# Varying an antibody Fv against a helix-turn-helix protein

The target was a helix-turn-helix domain-containing protein from Bacillales: MSVKQSKKRYAVRVDHDLLEKCARNRELSKKAYRVLLYLLTIADSKEVTEISQKIIADEIDMDKTSVSLALKELKLEGIIEHFPYSQHIMFVNIDEEEEEYL

The starting binder was an antibody Fv: VH: DVQLKQSGSSLVQPSQSLSVTCTVSGFLLRYEVIHWVRQSPGKGLEWLGVIQNPLYTKYNAAFISRLSITKDNSKSQVFFKMNSLQARDTAIYYCARFGISSDDYYNRHYWGQGTSVTVSS VL: DIQVTQTPSSLSASLGGKVTITCKTSQDIDGLLAWYQHKPGKGPRLLIHYSSRLEPGIPSRFSGSGSGRDYSFSISNLEPEDIATYYCLQLNDYLTFGGGTKLEIK

This is the structural model for those sequences.
């Protein structure tokens, strides 16, 4: 069985505006930040595919109910869009119309 | 601290448009999600829509044909516009910030003071 | 869209008494339901989040419970300041308010 090759970097590239948006959000919970950080480690560009609550729960040792709540928190805070039927998460850019030189 | 301050009350003629401005202080509007809610005698509290940026903007399906929410980050202002008002649209209109927590311990809900709108006959 | 049915639409109760309000949702909302108090001339006040968790500063005579699609809210030992309209709010998929319950003290 082939396993998709993980990103093998000392660092990951993260959109500056996404990081600043998250850092300035005073309302995010600790569990939401843990889930967010994990998603950023596996993101390809602005999205994560083939992802489920169970996968996240297993990978960061968090109960599945807490993962579900954290994902809904991130969505309500305008940080992600979550498409559970297609196992897909997209990060929400800040002011999409102004990103042309980032 | 966080404040949501709304433009003042108005009297609107039937079929005219409503415009309400919500000015945000205590955080940077660019990074915040702002909702609009109204309270009317006939329907109580109703969620109208939400804006953060063009990719995170949604309207209640019952209002989508006549509702527009936009913002100006440099002025820290959110603009609510609703067209074709009728008597049933008489309500107090609020801008608000909502949250949920996977932890137990932070304040997530902030409301503007409300804007009273009366649709005259 | 998630529909929310709140009952009853109005209540009349005695000081020191207890009232219960219910909200039913059209789909499972994983406990993501809040309860609000609204008084004339004031903005809505959050009482309970996540179906059962009291907000700081809210008296313990307010309580909430429920799961899945069925939620309830109770006020015990009613005081005159409790005269208000009460609403539930689901936050599982955007936002939907219940129709409200007007509480009067007789």
């Amino acid at each position: 069985m082939s396993v998709k090759q993980s990103k093998k970097r000392y660092a990951v590239r993260v959109d500056h505006d996404l990081l600043e948006k998250c850092a300035r959000n005073r309302e995010l919970s600790k569990k939401a930040y843990r889930v967010l950080l994990y998603l950023l480690t596996i993101a390809d560009s602005k999205e994560v595919t083939e992802i489920s609550q169970k996968i996240i729960a297993d990978e960061i040792d968090m109960d599945k109910t807490s993962v579900s709540l954290a994902l809904k928190e991130l969505k309500l805070e305008g940080i992600i869009e979550h498409f559970p039927y297609s196992q897909h998460i997209m990060f929400v850019n800040i002011d999409e119309e102004e990103e042309e030189y980032l | 601290d966080v404040q949501l301050k709304q433009s003042g009350s108005s009297l609107v003629q039937p079929s005219q448009s409503l415009s309400v401005t919500c000015t945000v202080s205590g955080f940077l509007l660019r990074y915040e999600v702002i909702h609009w809610v109204r309270q009317s005698p006939g329907k109580g509290l109703e969620w109208l829509g939400v804006i953060q940026n063009p990719l995170y903007t949604k309207y209640n399906a019952a209002f989508i044909s006549r509702l527009s929410i936009t913002k100006d980050n440099s002025k820290s202002q959110v603009f609510f516009k609703m067209n074709s008002l009728q008597a049933r649209d008489t309500a107090i209109y609020y801008c608000a910030r909502f949250g949920i927590s996977s932890d137990d311990y932070y304040n997530r809900h902030y409301w503007g003071q409300g804007t009273s709108v009366t649709v005259s006959s | 869209d998630i529909q929310v049915t709140q009952t009853p639409s109005s209540l009349s109760a005695s000081l020191g008494g207890k009232v219960t309000i219910t909200c039913k949702t059209s789909q499972d909302i994983d406990g993501l339901l809040a309860w609000y108090q609204h008084k004339p001339g004031k903005g809505p006040r959050l009482l309970i989040h996540y179906s059962s968790r009291l907000e700081p500063g809210i008296p313990s005579r307010f309580s909430g419970s429920g799961s899945g699609r069925d939620y309830s809210f109770s006020i015990s030992n009613l005081e005159p300041e409790d005269i208000a309209t009460y609403y539930c709010l689901q936050l599982n998929d955007y936002l939907t308010f219940g129709g409200g319950t007007k509480l009067e003290i007789k």

Numbering runs sequentially along each chain, not by an antibody scheme. Binder residues are marked VH or VL, and unmarked residues belong to the target. All structures and binding changes were predicted by computation, and none was checked by measurement.

## The site

The site mixed acidic and basic side chains across helices and loops. VH CDR-H1 lay along D17, E20, K21 and R24, while VH CDR-H2 reached E81, V92 and N93. VH CDR-H3 spanned E27 to K30 and the helix carrying L69, E73, L76 and E77. On that helix, K72 and K75 formed salt bridges with VL D30 and VL D93, respectively.

## Variant 1: VH R30L + VH R97Y

The binder bearing VH R30L + VH R97Y was predicted to fall far short of the starting design, which was kept. VH R30 had formed a salt bridge with D17, and VH R97 another with E77. The variant could not be placed reliably, so the loss of those charges was only a plausible cause.

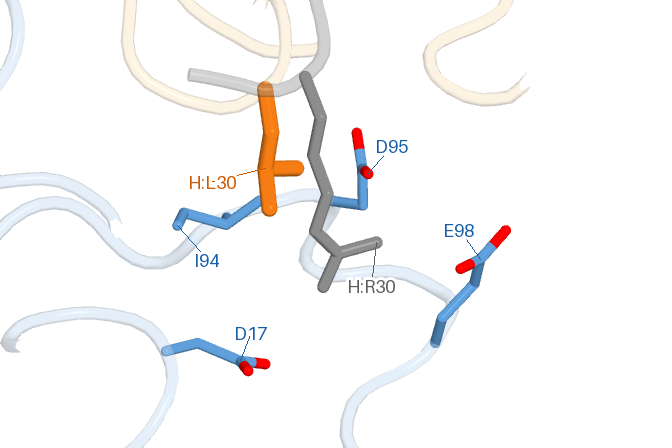
VH R30L overlaid on the earlier pose, with the old side chain gray, the new one orange, and target residues including D17 and I94 blue. Here and below, any dashes link polar atoms that lie close in one sampled model; the discussion ignores those that don't recur across predictions.

## Variant 2: VH Q52Y + VL D30E

VH Q52Y + VL D30E made the binder more potent in the prediction, and this became the best design so far. VH Y52 packed on G78, which the glutamine had only grazed. VL E30, one methylene longer than aspartate, kept the K72 salt bridge and added a hydrogen bond to S68. VH Y56 also gained a hydrogen bond to E81. Either mutation could have supplied the benefit.

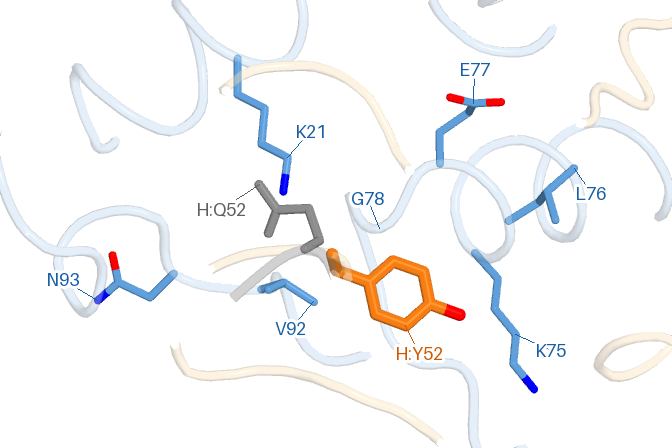
VH Q52Y near L76, E77 and G78.

## Variant 3: VH Y31L + VH D103A

For VH Y31L + VH D103A, predicted binding strength shrank, and the pair was dropped. VH L31 still packed on E20 and K21, but lacked the tyrosine's hydrogen bond to E20 and its packing on R24. VH A103 gave up the aspartate's contact with S29. The smaller side chains probably covered this polar surface less well.

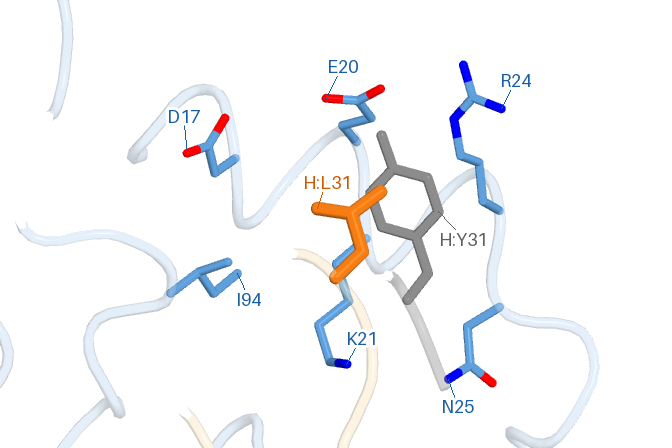
VH Y31L near E20, K21 and R24.

## Variant 4: VH S101H + VL D93W

The binder bearing VH S101H + VL D93W was computed to perform like the best design so far and was not adopted. VH H101 rested against S29, which the serine had hardly reached. VL W93 replaced the K75 salt bridge with packing on the same lysine. A gain may have offset a loss, or neither mattered much.

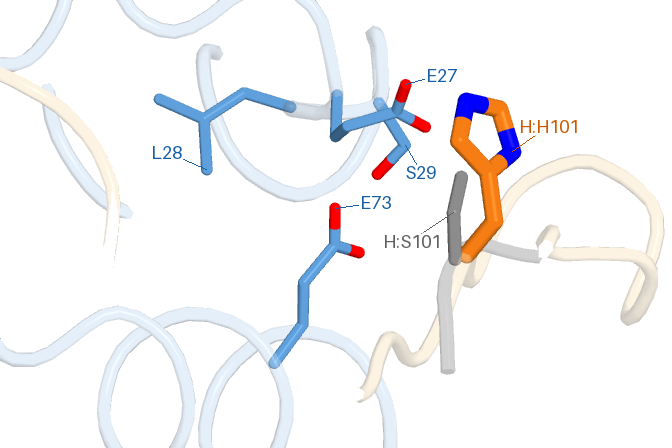
VH S101H near E27, S29 and E73.

## Variant 5: VH R30E + VH N53S

VH R30E + VH N53S left predicted potency about equal, so nothing was carried forward. In the model of the best design so far, VH R30 and VH N53 only brushed the target, and neither replacement made steady contact. That loose engagement may explain why even a charge reversal was tolerated.

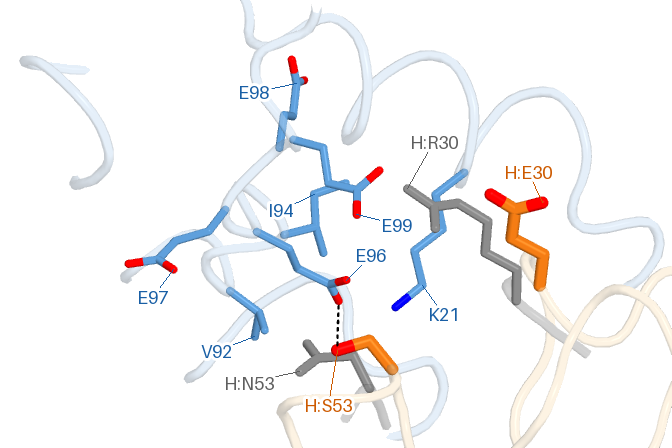
VH N53S + VH R30E near V92, I94, E97 and E98.

## Variant 6: VH F98L + VH G99D

For VH F98L + VH G99D, computed binding strength fell sharply, and both were discarded. The original residues had only skimmed L76 and E77, and the variant had no dependable pose, so contacts did not explain the drop. Replacing glycine might have distorted the loop or put a negative charge too near E77.

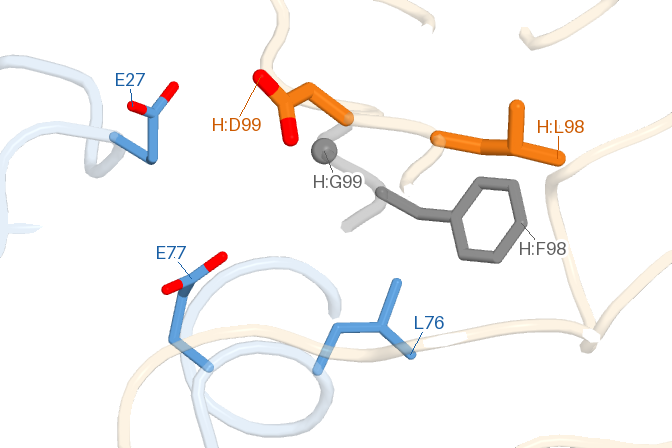
VH G99D + VH F98L near E27, L76 and E77.

## Variant 7: VL E30Y + VL D93E

The binder bearing VL E30Y + VL D93E greatly underperformed in the prediction and was set aside. VL E30 had engaged S68 and K72, and VL D93 had paired with K75. Tyrosine removed one charge, while glutamate lengthened the side chain carrying the other. Both lysine pairings may have suffered, though no trustworthy pose showed it.

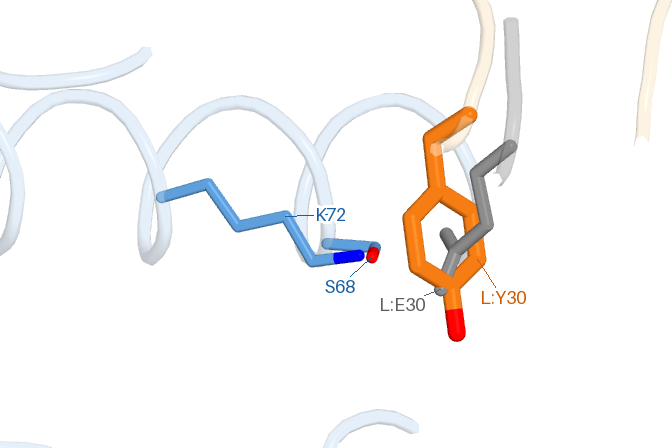
VL E30Y overlaid on the earlier pose, near S68 and K72.

## Variant 8: VH G26E + VH S101H

VH G26E + VH S101H was expected to leave the binder about equally potent, and was not retained. The backbone hydrogen bond from VH G26 to R26 disappeared, while VH H101 again packed on S29 and VH I100 gained contact with L69. That backbone bond therefore seemed dispensable.

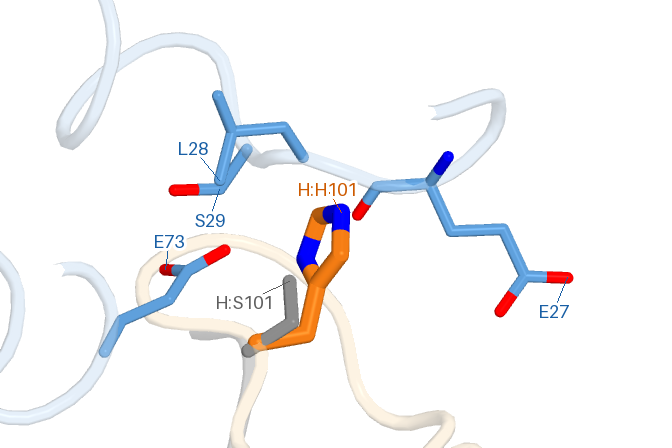
VH S101H beside E27, L28 and S29.

## Variant 9: VH E32I + VH Y52E + VL Y50L

For VH E32I + VH Y52E + VL Y50L, modelled binding weakened greatly, and the set was dropped. VH I32 removed a like-charge encounter with E77 but also a hydrogen bond to the R26 backbone. VH E52 still packed on G78, perhaps bringing fresh repulsion beside E77. VL L50, like the tyrosine before it, made only glancing contact, and VL N92 lost its packing on K72.

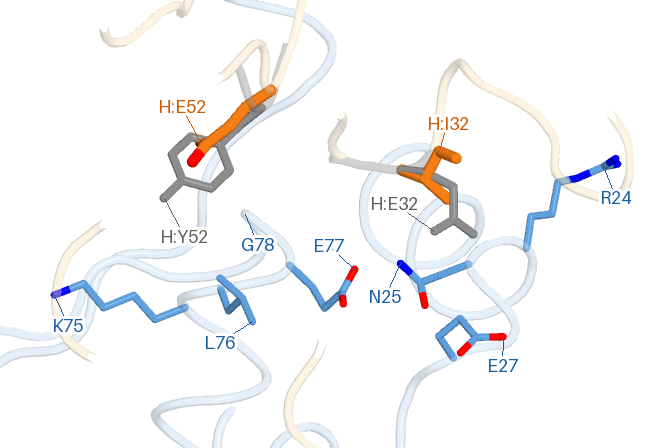
VH Y52E + VH E32I near N25, E77 and G78.

## Variant 10: VH N53H + VH I100T

The binder bearing VH N53H + VH I100T was predicted to do far worse and was not kept. VH N53 had been peripheral, whereas VH I100 had packed against K72, E73 and L76. A smaller, polar threonine would plausibly fill that patch poorly, but the variant's placement was too uncertain to tell.

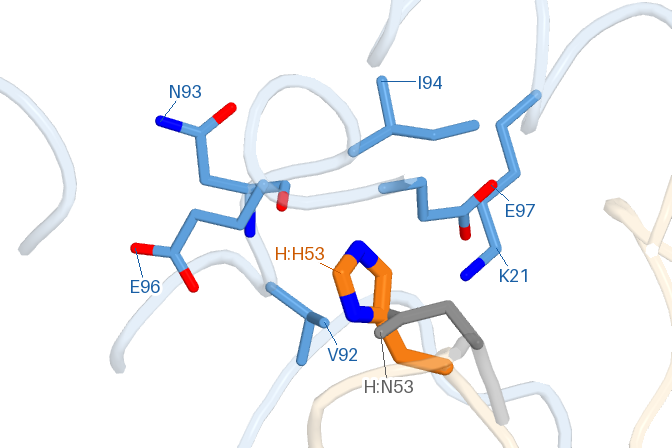
VH N53H overlaid on the earlier pose, near K21, V92 and E97.

## Variant 11: VH V33H + VH N53Y

VH V33H + VH N53Y lowered predicted potency, and the best design so far stood. VH H33 packed on E77 as valine had, VH Y53 newly reached D17 and K21, and VH R108 gained a salt bridge with E27. These added contacts did not account for the decline.

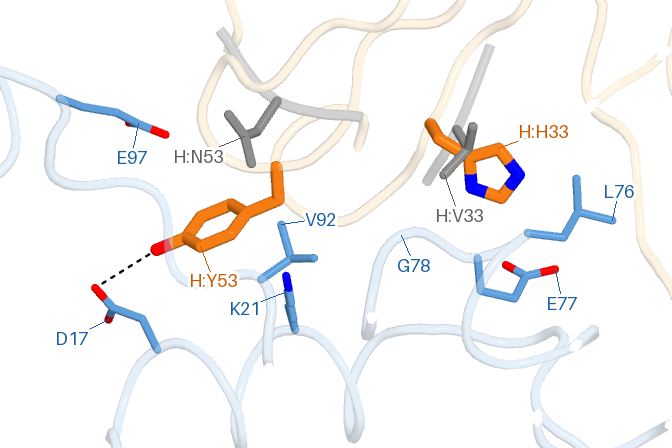
VH N53Y + VH V33H near D17, K21 and E77.

## Variant 12: VH Y31V + VH S101W

For VH Y31V + VH S101W, expected binding strength dropped steeply, and neither was kept. No reliable pose emerged. Valine could hardly have reproduced the hydrogen bond from VH Y31 to E20 or its broad packing, and tryptophan may have been too bulky where VH S101 had lain near E27, S29 and E73.

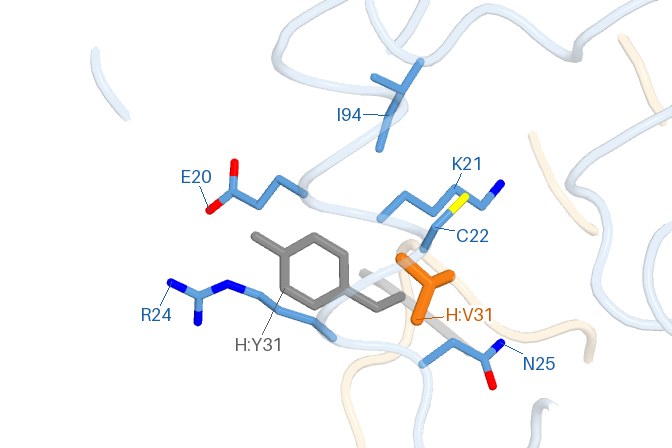
VH Y31V overlaid on the earlier pose, near E20, K21 and R24.

## Variant 13: VH S101N + VH D104R

The binder bearing VH S101N + VH D104R was predicted to outperform the best design so far, and replaced it. Where serine had made little contact, VH N101 hydrogen-bonded to the backbone of E27 and L28 and packed on E27 and S29. VH D104 had had no steady partner, but VH R104 bonded to the R26 backbone and formed a salt bridge with E27. Both new side chains offered hydrogen-bond donors, which probably suited this loop, although VH G26 lost its bond to R26.

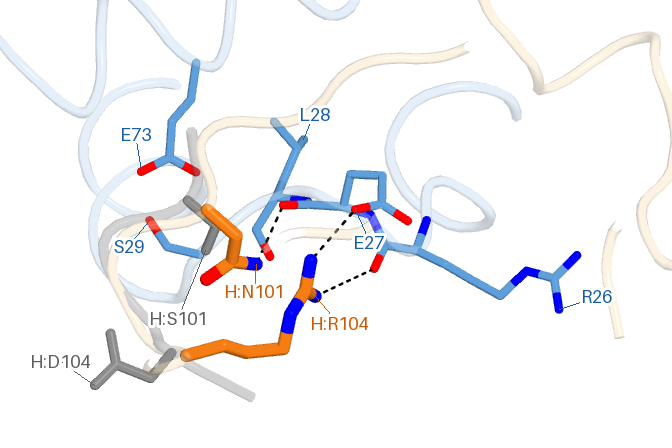
VH S101N + VH D104R near R26, E27, L28 and S29.

## Variant 14: VH F27Q + VH Y31D + VH D103S

VH F27Q + VH Y31D + VH D103S made the binder far less potent by computation, and was discarded. VH F27 had packed on R26, VH Y31 on K21 and R24, and VH D103 on S29 and K30. With no credible pose, the possible causes included losing two aromatic rings and placing an acid beside E20.

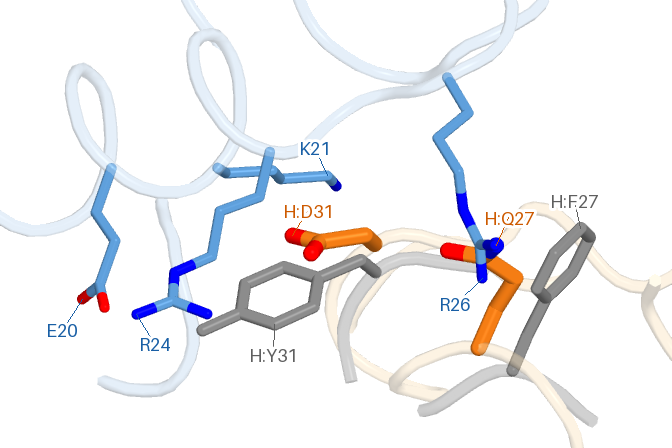
VH Y31D + VH F27Q overlaid on the earlier pose, near E20, K21, R24 and R26.

## Variant 15: VH R97H + VH R104F + VL E30D

For VH R97H + VH R104F + VL E30D, predicted binding weakened, so the set was left behind. VH H97 lost the salt bridge to E77, and VH F104 lost the links to R26 and E27. VL D30 kept the S68 hydrogen bond and made a K72 salt bridge that the glutamate lacked in the preceding model. The missing arginines therefore seemed the likelier cause.

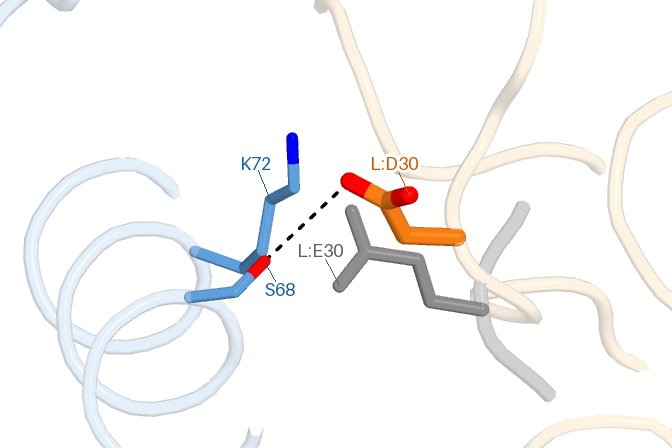
VL E30D near S68 and K72.

## Variant 16: VH V33T + VL N92Y

The binder bearing VH V33T + VL N92Y underperformed in the modelling and was not adopted. VH T33 preserved valine's packing on E77. VL Y92 still packed on K72 but lacked the asparagine's hydrogen bond to it, and VH R108 came close to the like-charged R26. Either change may have contributed.

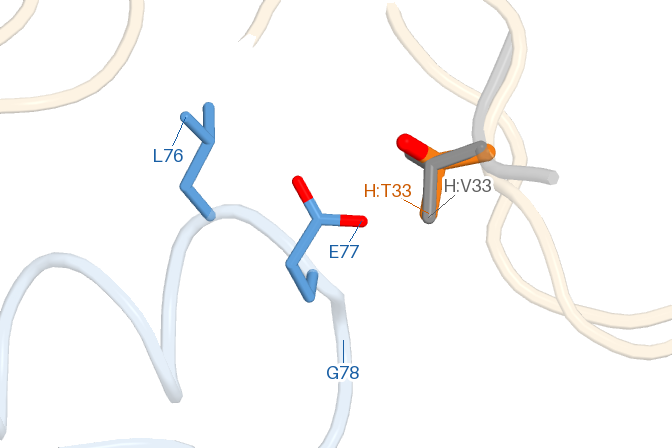
VH V33T near L76, E77 and G78.

## Variant 17: VH P54T + VH Y56R + VH S102T

VH P54T + VH Y56R + VH S102T raised predicted potency and became the best design so far. VH T54 packed on N93 and I94, where proline had made no steady contact. VH R56 turned the hydrogen bond with E81 into a salt bridge while still packing on V92. VH T102 traded contacts with S29, L69 and E73 for a hydrogen bond to K31. A better CDR-H2 fit was a reasonable explanation, but no mutation was tested alone.

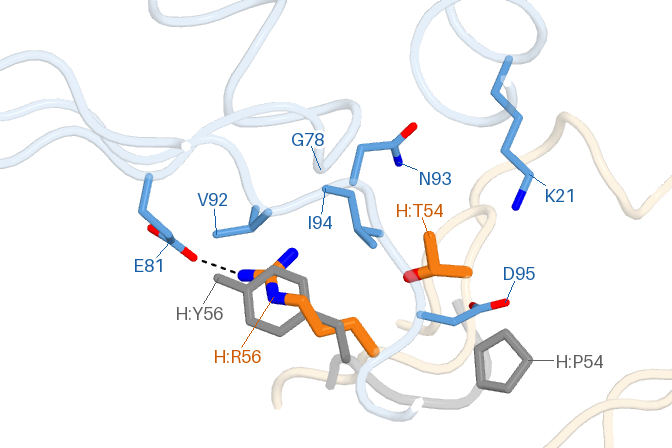
VH Y56R + VH P54T near E81, V92, N93 and I94.

## Variant 18: VH N53D + VH D103E + VL Y50I

For VH N53D + VH D103E + VL Y50I, computed binding strength shrank, and the set was dropped. VH D53 gained a salt bridge with K21 but lost hydrogen bonds to K21 and N93. VH E103 packed more widely yet lost the K31 salt bridge, and VL I50 no longer touched L69. VH R30 also lost its salt bridge with D17. The losses apparently outweighed the gains.

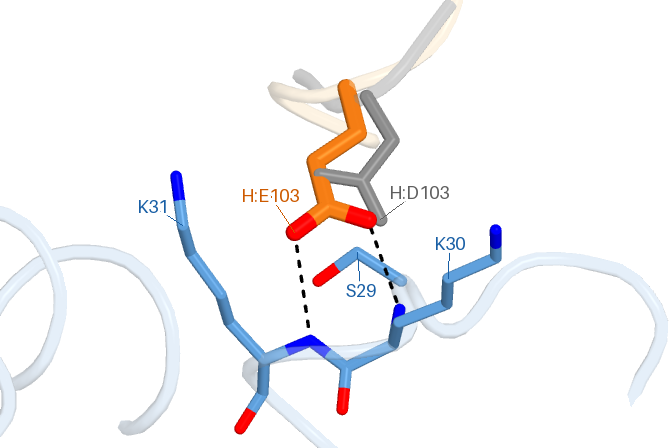
VH D103E near S29, K30 and K31.

## The final design

Variant 17 was the best overall and was predicted to bind far better than the start. It carried VH Q52Y + VH P54T + VH Y56R + VH S101N + VH S102T + VH D104R + VL D30E, and its interface was modelled with confidence.

Its sequence was: VH: DVQLKQSGSSLVQPSQSLSVTCTVSGFLLRYEVIHWVRQSPGKGLEWLGVIYNTLRTKYNAAFISRLSITKDNSKSQVFFKMNSLQARDTAIYYCARFGINTDRYYNRHYWGQGTSVTVSS VL: DIQVTQTPSSLSASLGGKVTITCKTSQDIEGLLAWYQHKPGKGPRLLIHYSSRLEPGIPSRFSGSGSGRDYSFSISNLEPEDIATYYCLQLNDYLTFGGGTKLEIK

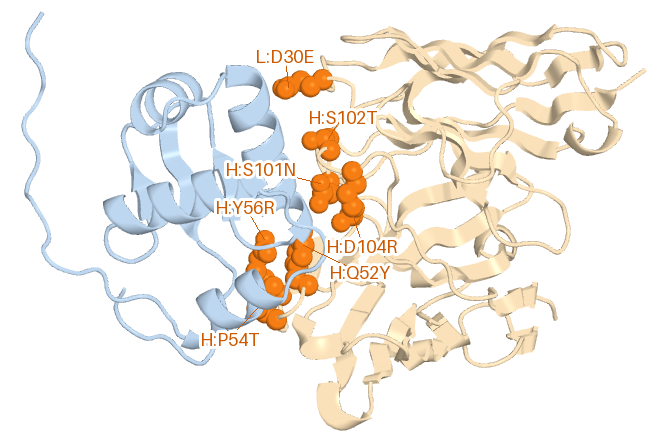
The final complex, with the target pale blue, the binder pale orange and the side chains that differ from the start as orange spheres.

## What this target wants from a binder

The predictions favored charges matched patch by patch. Arginines at VH 56, VH 97 and VH 104 met E81, E77 and E27, while acids at VH 103, VL 30 and VL 93 met K31, K72 and K75. A variant with tryptophan at VL 93 was also tolerated. Asparagines at VH 101 and VL 92 supplied hydrogen bonds to the E27 backbone and to K72.

For packing, they favored tyrosine at VH 31 across E20, K21 and R24, tyrosine at VH 52 on G78, threonine at VH 54 on N93 and I94, and isoleucine at VH 100 against K72, E73 and L76.

They disfavored every variant that replaced VH Y31, VH R97, VH D103 or VL Y50, or altered VH F98 through VH I100. Extra contacts alone did not ensure stronger predicted binding. Because mutations always came in groups, each positional preference remained an inference.